Fitting a minibinder to a DNA-binding protein

This site on the target, a DNA-binding protein, mixes greasy side chains, charged arginines and exposed backbone. A binder must cover the greasy patches while replacing the hydrogen bonds that polar groups lose on leaving water. All structures and binding outcomes here are computed, not measured.

Target: MSLDTFGQPCGTPRWRMVHPHRQRVTMALLRCQVCTVQLKRTDGILFLETAGEEGYDGPVKTAQPPVCLEHARMAAGRCPRFRARGHVALLATRFPLYGVIGHAYQWSANGLQALSDMDSPIPYRHPQIGMFLASQLVRELREYKVVNLDDLVPAA

Starting 87-residue minibinder: QPYYFDKDVKLVTIIAYDDDDEAEGLIQILYDKDGKVIRSLNVYDNPKKAKLEVYEFDPKTGKSVLIGEYDNLTADEVLAKVRKLLK

Here is the predicted structure of the unmutated complex.
């Protein structure tokens, strides 16, 4: 059975639940989010983003794990979100872990309660980082090139 | 939808930083009231020489407290520190 990313429309992870374990593993180990193959390109690690109005000229924070070239091309051509809004392929050469998306907690009359929905990443250096239970890892793409997927050559 | 922990749980967070002061690992350990590990998350594959910061969240106060800071640990020292915390 296909879980989230394989059998579902790409590009709306914000409106549906992302499988937390898969996201963490692929983001941490730099595996393709679609097929889990270990990514080994010497020219960088490929990430897909939706096209933005501002373009991409500075650091990019992303909870979208990387993709292999095959599945990047598939997603760019077939994912309804990328078809509707466009895609940008980022070939990153520096992409440290930045922080987490997770749950903040507070005491309430009914016990410990989640404070908020997490739409924004919390950096590891946040003074209260230890109050968040991580569900997703976030990388910051600090050095990257915007590339055309058609110009790339398969790694092997 | 609301998500509740037992008020007596404890969350420990370990962040590992490399020589360039960039985060390379995250470990979280959730303990029950008796100190038993009930959940752990470890995304720190192949530990290297690192600085570790260890935080403890107290759900009763809602505060995260830095309880340990360890500079220039070797890979073996990192592994030993993490193993101790997982027990």
């Amino acid at each position: 059975m296909s879980l989230d990313t394989f059998g579902q429309p790409c590009g709306t992870p914000r409106w549906r639940m992302v499988h937390p374990h898969r996201q963490r593993v692929t983001m941490a180990l730099l595996r393709c989010q679609v097929c889990t193959v270990q990514l080994k390109r010497t020219d960088g690690i490929l990430f897909l983003e939706t096209a933005g109005e501002e373009g991409y000229d500075g650091p990019v924070k992303t909870a979208q794990p990387p993709v292999c070239l095959e599945h990047a091309r598939m997603a760019a051509g077939r994912c309804p979100r990328f078809r509707a809004r466009g895609h940008v392929a980022l070939l990153a050469t520096r992409f440290p872990l930045y922080g987490v998306i997770g749950h903040a907690y507070q005491w309430s009359a009914n016990g410990l309660q989640a404070l908020s929905d997490m739409d924004s990443p919390i950096p590891y250096r946040h003074p209260q980082i230890g109050m968040f239970l991580a569900s997703q890892l976030v990388r910051e793409l600090r050095e990257y090139k915007v590339v055309n997927l058609d110009d790339l050559v398969p790694a092997a | 939808q609301p998500y509740y922990f037992d008020k007596d749980v404890k969350l420990v967070t370990i962040i590992a930083y490399d020589d360039d002061d960039e985060a390379e690992g995250l470990i979280q350990i959730l303990y029950d009231k008796d100190g038993k590990v009930i959940r752990s998350l470890n995304v720190y594959d192949n530990p290297k020489k690192a600085k570790l910061e260890v935080y403890e969240f107290d759900p009763k106060t809602g505060k995260s407290v830095l309880i340990g800071e360890y500079d220039n640990l070797t890979a073996d020292e990192v592994l030993a520190k993490v193993r101790k915390l997982l027990k």

Each round mutates the parent sequence, the best design so far, and only improvements carry forward. Mutated residues are the binder's; their contact partners are the target's.

Q: Round 1 changes Tyr4 to Arg, Glu22 to Gln, Ala23 to Leu and Glu24 to Arg. Tyr4 touches Asn110 and Gln113, Glu22 pairs with Arg94 and Arg142, and Ala23 meets Tyr124. Is the predicted binder stronger or weaker?

A: Weaker, with no reliable pose. Removing negative charge near target arginines may contribute.

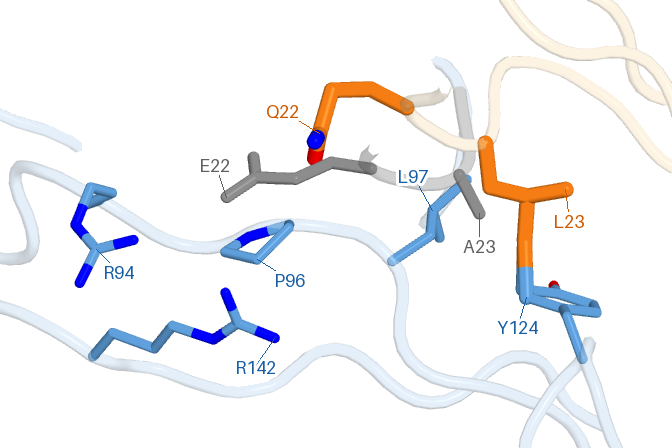
Ala23 to Leu and Glu22 to Gln near Arg94, Tyr124 and Arg142, with old side chains gray, new ones orange and target residues blue. Only one of the repeated predictions is pictured each time, with dashes for its possible hydrogen bonds; the text follows the consensus of the predictions, so the two can differ.

Q: Round 2 changes Tyr4 to Asn, Ala23 to Ile, Tyr55 to Leu and Pro59 to Arg. Tyr55 rests on Ile129, and Pro59 grazes Trp107. Does this weaken or strengthen modelled binding?

A: It weakens it, leaving the placement uncertain. A larger residue 23 may crowd target Tyr124.

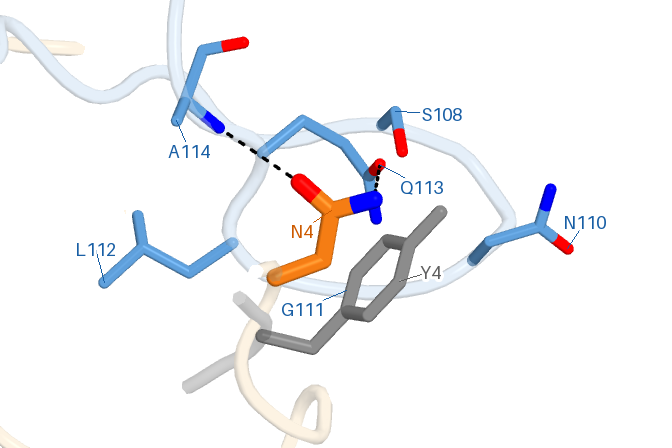
Tyr4 to Asn near target Asn110 and Gln113.

Q: Lys7 brushes Trp107, and Ala23 meets Tyr124. How would Lys7 to Ile with Ala23 to Gly change the interaction?

A: It would likely weaken it, and no clear pose emerges. Alanine may be the size that fits, though no round isolates it.

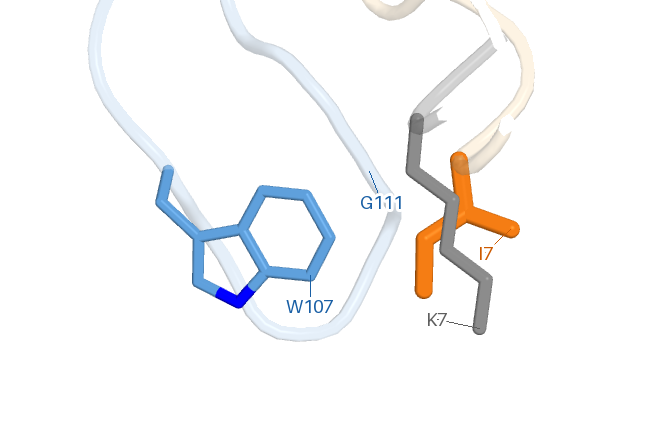
Lys7 to Ile near target Trp107 and Gly111.

Q: Tyr17 lies against Arg125, and Asp45 against Leu29. Can you tell me whether Tyr17 to Thr with Asp45 to Ser damages the interface?

A: Yes, predicted binding suffers. The pose is uncertain, but threonine may lack tyrosine's reach toward the arginine.

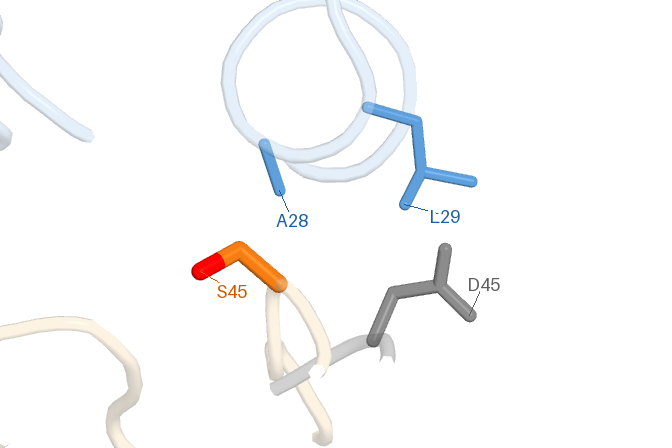
Asp45 to Ser near target Ala28 and Leu29.

Q: Round 5 changes Ile15 to Tyr, Tyr17 to Glu, Glu22 to Val and Gln28 to Gly. Ile15 contacts Tyr124 and Ile129, while Gln28 hydrogen-bonds to the backbone of Phe132 and Ala134. What is the predicted consequence?

A: Decline, and a large one, without a dependable pose. Glycine cannot supply glutamine's side-chain bonds, one of several possible costs.

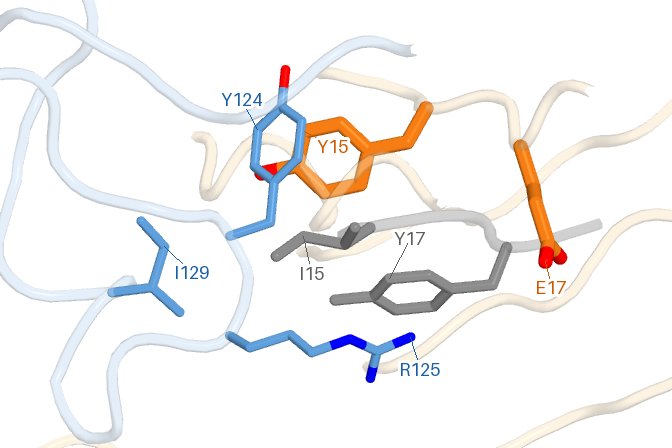
Ile15 to Tyr and Tyr17 to Glu, laid onto the parent's pose, near target Tyr124, Arg125 and Ile129.

Q: Tyr3 bonds backbone to backbone with Ala114, and Phe57 skims Tyr105, Leu112, Gly130 and Met131. Does Tyr3 to Phe with Phe57 to Leu give a stronger or weaker binder?

A: Neither; predicted binding is about equal, so the parent sequence stays. Phe3 keeps the bond and Leu57 settles against Leu112 and Met131, perhaps offset by binder Phe5 leaving Leu112.

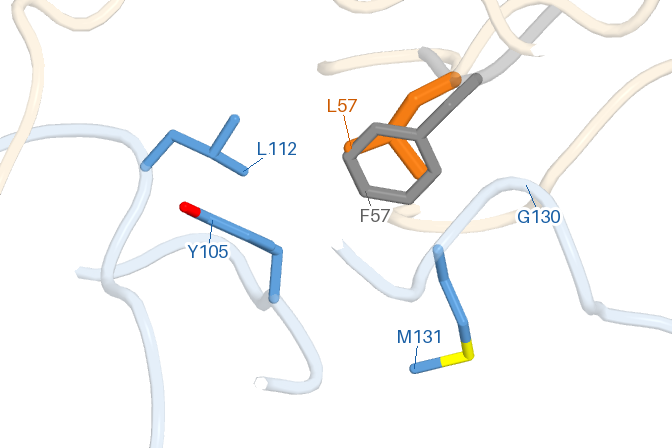
Phe57 to Leu near target Leu112 and Met131.

Q: Phe5 nestles among Tyr105, Leu112 and Leu133, and Leu26 touches Tyr124. Does Phe5 to Val with Leu26 to Phe weaken or strengthen binding?

A: It weakens predicted binding, and the contacts are unresolved. Valine may underfill one hydrophobic patch, or phenylalanine overfill the other.

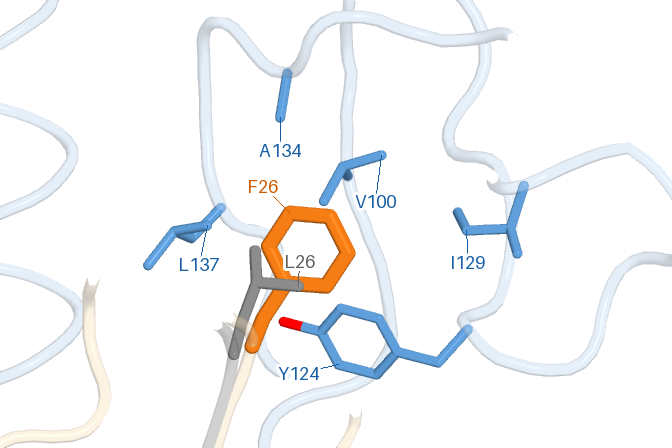
Leu26 to Phe near target Tyr124 and Leu137.

Q: Tyr3 bonds to Ala114, and Tyr17 leans on Arg125. How would Tyr3 to Leu with Tyr17 to Arg change the interaction?

A: It is expected to weaken it. No trustworthy pose results, but the new arginine could repel target Arg125.

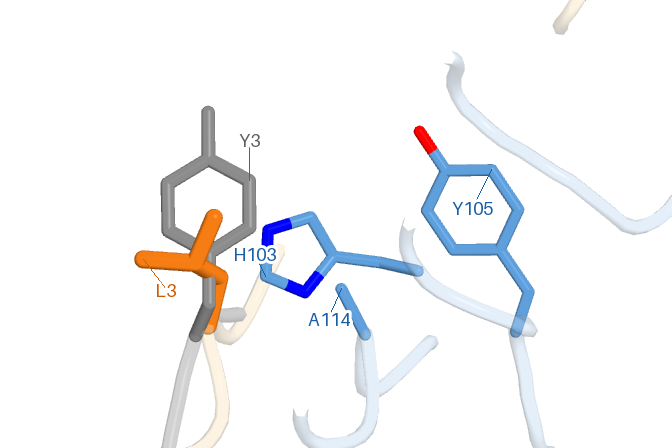
Tyr3 to Leu near target His103, Tyr105 and Ala114.

Q: Leu11 grazes Gly130 and Leu133, while Ser64 hydrogen-bonds to Gln128 and the Gly130 backbone. Does Leu11 to Gln with Ser64 to Asn damage the interface?

A: Yes, computed binding suffers, with no settled pose. Asparagine may be too long for serine's close approach to the target backbone.

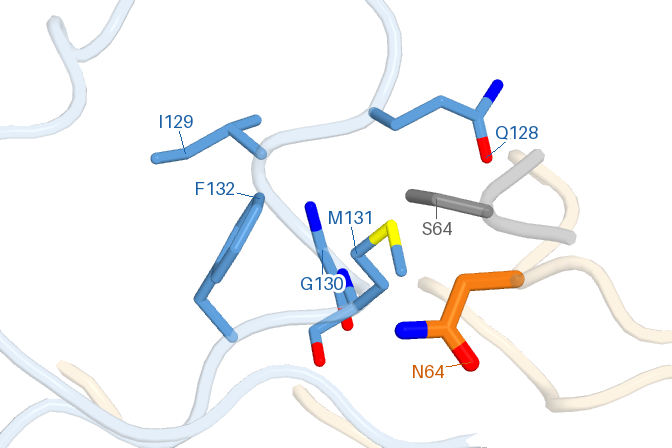
Ser64 to Asn, laid onto the parent's pose, near target Gln128 and Gly130.

Q: Round 10 changes Ile15 to Trp, Asp21 to Pro, Leu41 to Met and Phe57 to Leu. Asp21 holds Arg125 by a salt bridge and a backbone hydrogen bond, and Leu41 touches Arg24. Which word describes the predicted effect?

A: Decline. The placement is doubtful, but tryptophan's bulk or proline's rigidity may disturb the fit around target Tyr124 and Arg125.

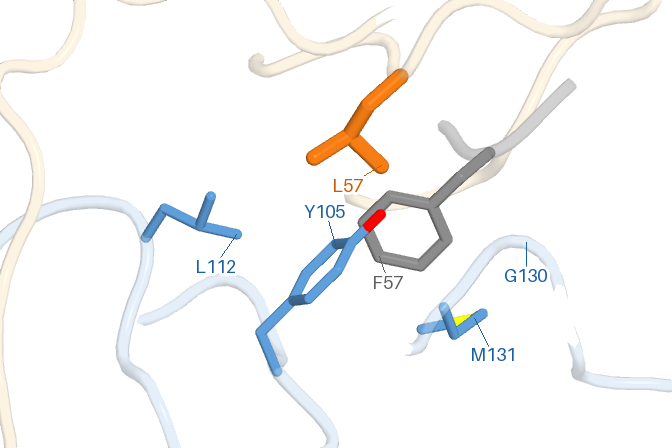
Phe57 to Leu near target Tyr105 and Met131.

Q: Round 11 changes Glu24 to Val, Tyr44 to Phe, Phe57 to Leu and Gly62 to Asn. Glu24 grazes Leu97, Phe57 touches only lightly, and the others lack steady contacts. Is the predicted binder stronger or weaker?

A: Stronger, and all four mutations carry forward. Asn62 lies against Gln106 and Trp107 and hydrogen-bonds to the Trp107 backbone, while Leu57 meets Tyr105, Trp107 and Met131. Val24 and Phe44 make only glancing contact. Since Leu57 appears earlier without a gain, Asn62 plausibly contributes, perhaps jointly with it.

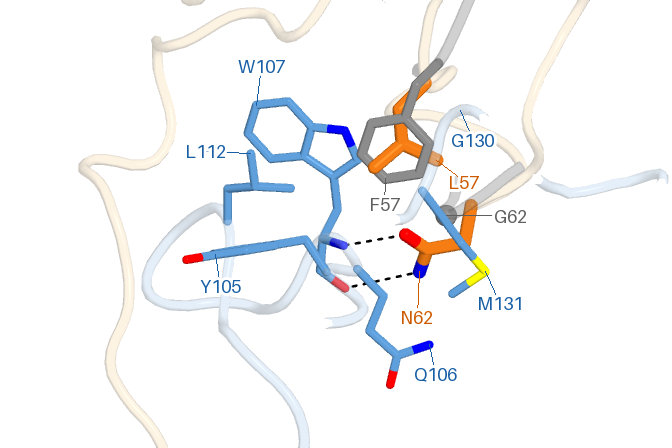
Phe57 to Leu and Gly62 to Asn near target Gln106, Trp107 and Met131.

Q: Phe5 sits among Tyr105, Leu112 and Leu133, and Tyr17 covers Arg125. Does Phe5 to Ile with Tyr17 to Gln weaken or strengthen modelled binding?

A: It weakens it. Ile5 misses Leu133, and Gln17 touches Tyr124 instead of Arg125. The aromatic rings probably cover these surfaces better.

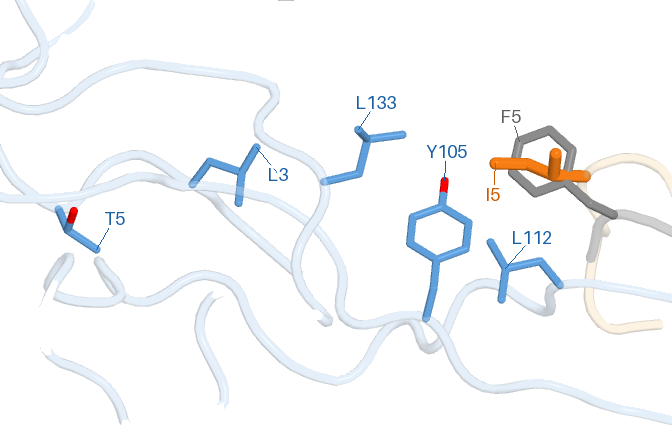
Phe5 to Ile near target Tyr105, Leu112 and Leu133.

Q: Lys7 skims Trp107, Asn110 and Gly111, and Asn62 bonds to the Trp107 backbone. How would Lys7 to Thr with Asn62 to Val change the interaction?

A: It would greatly weaken predicted binding. Thr7 meets Gly111 and Val62 contacts Tyr105, Trp107 and Leu112, but the hydrogen bond disappears, as does binder Asp45's salt bridge to Arg41. Greasy contact seems a poor substitute.

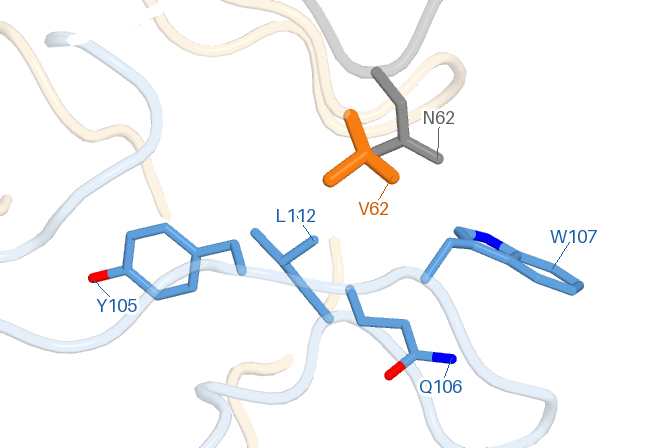
Asn62 to Val near target Gln106 and Trp107.

Q: Lys7 touches the target lightly, while Ile15 rests on Tyr124 and Ile129. Would Lys7 to Met with Ile15 to Asn damage the interface?

A: Yes, predicted binding suffers badly. Met7 reaches Asn110 and Gly111, and Asn15 bonds to the Tyr124 backbone but loses Ile129. That bond may not repay the lost hydrophobic cover.

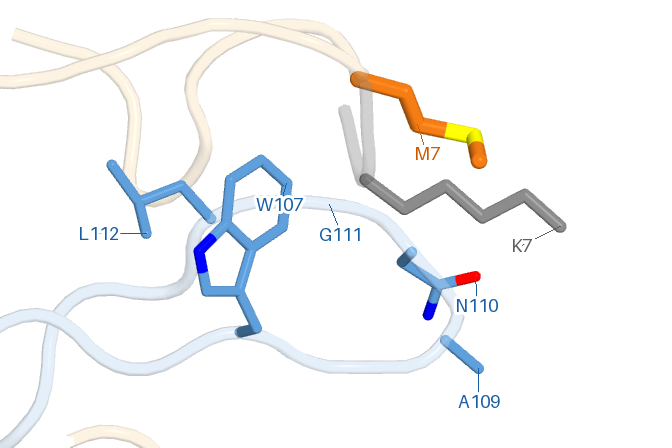
Lys7 to Met near target Asn110 and Gly111.

Q: Tyr4 contacts Asn110 and Gln113, and Val43 contacts Arg24 and Ala28. What is predicted for Tyr4 to Glu with Val43 to Ala?

A: Improvement. Both join the parent sequence. Glu4 has no steady partner and Ala43 keeps only Arg24, so their own contacts do not explain the gain. The binder may settle differently: its Pro2 now meets His103, its Leu26 meets Val100, and its Tyr3 bonds to Tyr105 instead of Ala114.

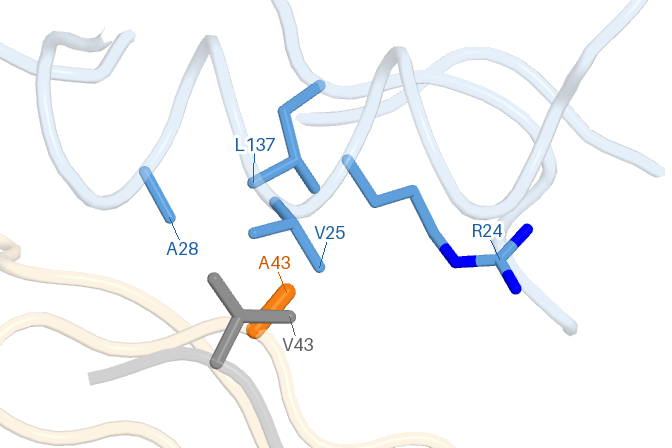
Val43 to Ala near target Arg24 and Ala28.

Q: Round 16 changes Ile15 to Val, Asp21 to Glu, Ala43 to Gln and Leu57 to Val. Ala43 touches Arg24, and Leu57 contacts Met131 and Trp107, bonding to the latter through its own backbone. Is the predicted binder stronger or weaker?

A: Weaker. Val15 and Glu21 keep their partners and Gln43 adds Ala28 and Leu137, but Val57 loses Trp107. That loss, or extra bulk at binder position 43, may be responsible.

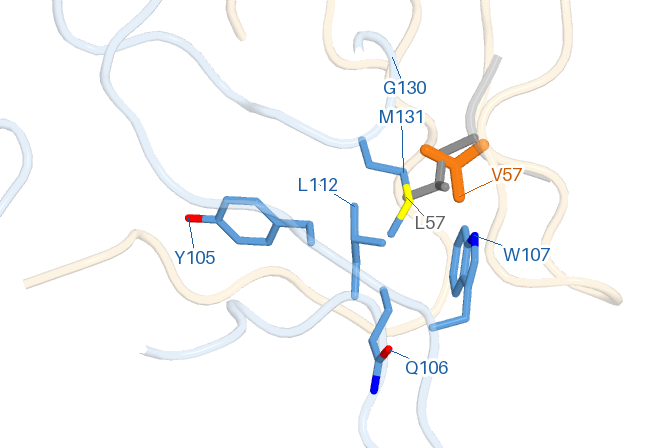
Leu57 to Val near target Trp107 and Met131.

Q: The backbone of Tyr3 bonds to Tyr105, and Leu52 has no steady partner. Does Tyr3 to Pro with Leu52 to Phe weaken or strengthen computed binding?

A: It strengthens it, and both are kept. Pro3 retains the bond, and Phe52 stays off the interface. Binder Phe5 regains a backbone bond with Leu112, although binder Asp21 loses its salt bridge. Proline may steady the loop, but its effect is not isolated.

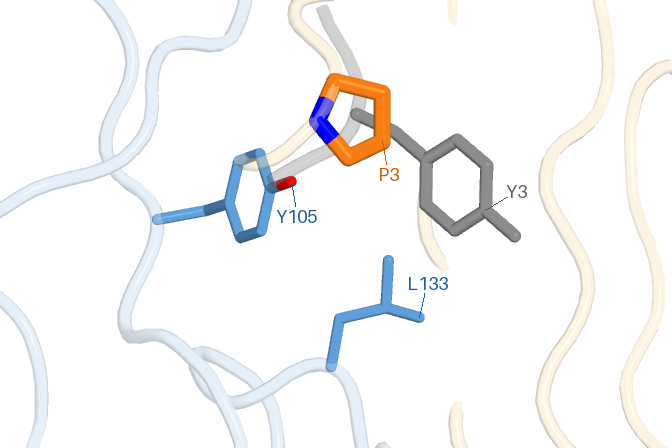
Tyr3 to Pro near target Tyr105 and Leu133.

Q: Phe5 contacts Tyr105, Leu112 and Leu133, and Ala43 touches Arg24. How would Phe5 to Val with Ala43 to Tyr change the interaction?

A: It would sharply weaken predicted binding. Val5 loses Leu133 and the backbone bond with Leu112, while Tyr43 trades Arg24 for Ala28 and Leu137. Too little bulk at one position and too much at the other could both matter.

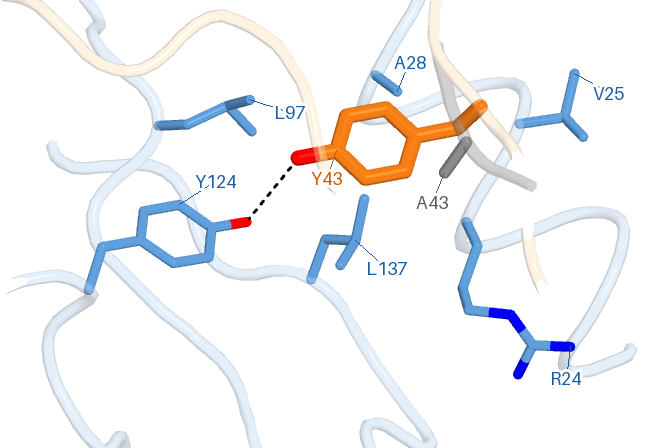
Ala43 to Tyr near target Arg24, Ala28 and Leu137.

The best design comes from round 17 and is predicted to bind far better than the start, with a confidently modelled interface. It carries Pro3, Glu4, Val24, Ala43, Phe44, Phe52, Leu57 and Asn62.

Final sequence: QPPEFDKDVKLVTIIAYDDDDEAVGLIQILYDKDGKVIRSLNAFDNPKKAKFEVYELDPKTNKSVLIGEYDNLTADEVLAKVRKLLK

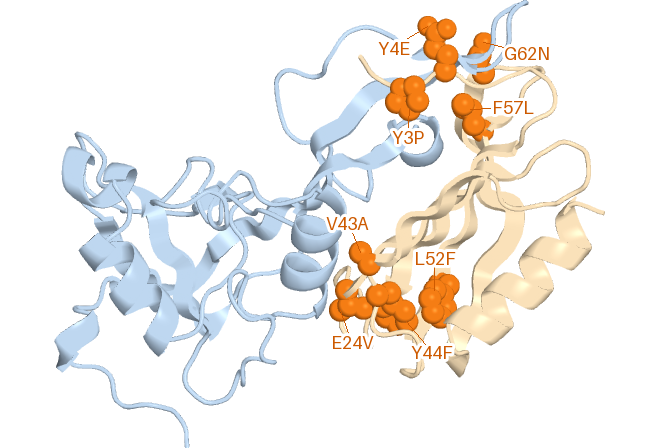
The final complex, with the target pale blue, the binder pale orange and mutated side chains as orange spheres.

The predictions favor well-sized hydrophobic side chains on the binder: Phe5 against Tyr105, Leu112 and Leu133, Ile15 against Tyr124 and Ile129, and Leu57 against Trp107 and Met131. They also favor Tyr17's ring on Arg125, alanine at binder positions 23 and 43, and proline at 3. The binder's polar Gln28, Asn62 and Ser64 supply hydrogen bonds to the target backbone.

Because mutations always come in groups, each preference is an inference. On the binder, the predictions argue against shrinking Phe5 or Tyr17, making position 15 polar or bulky, enlarging the two alanines, or giving up those hydrogen bonds for extra greasy contact.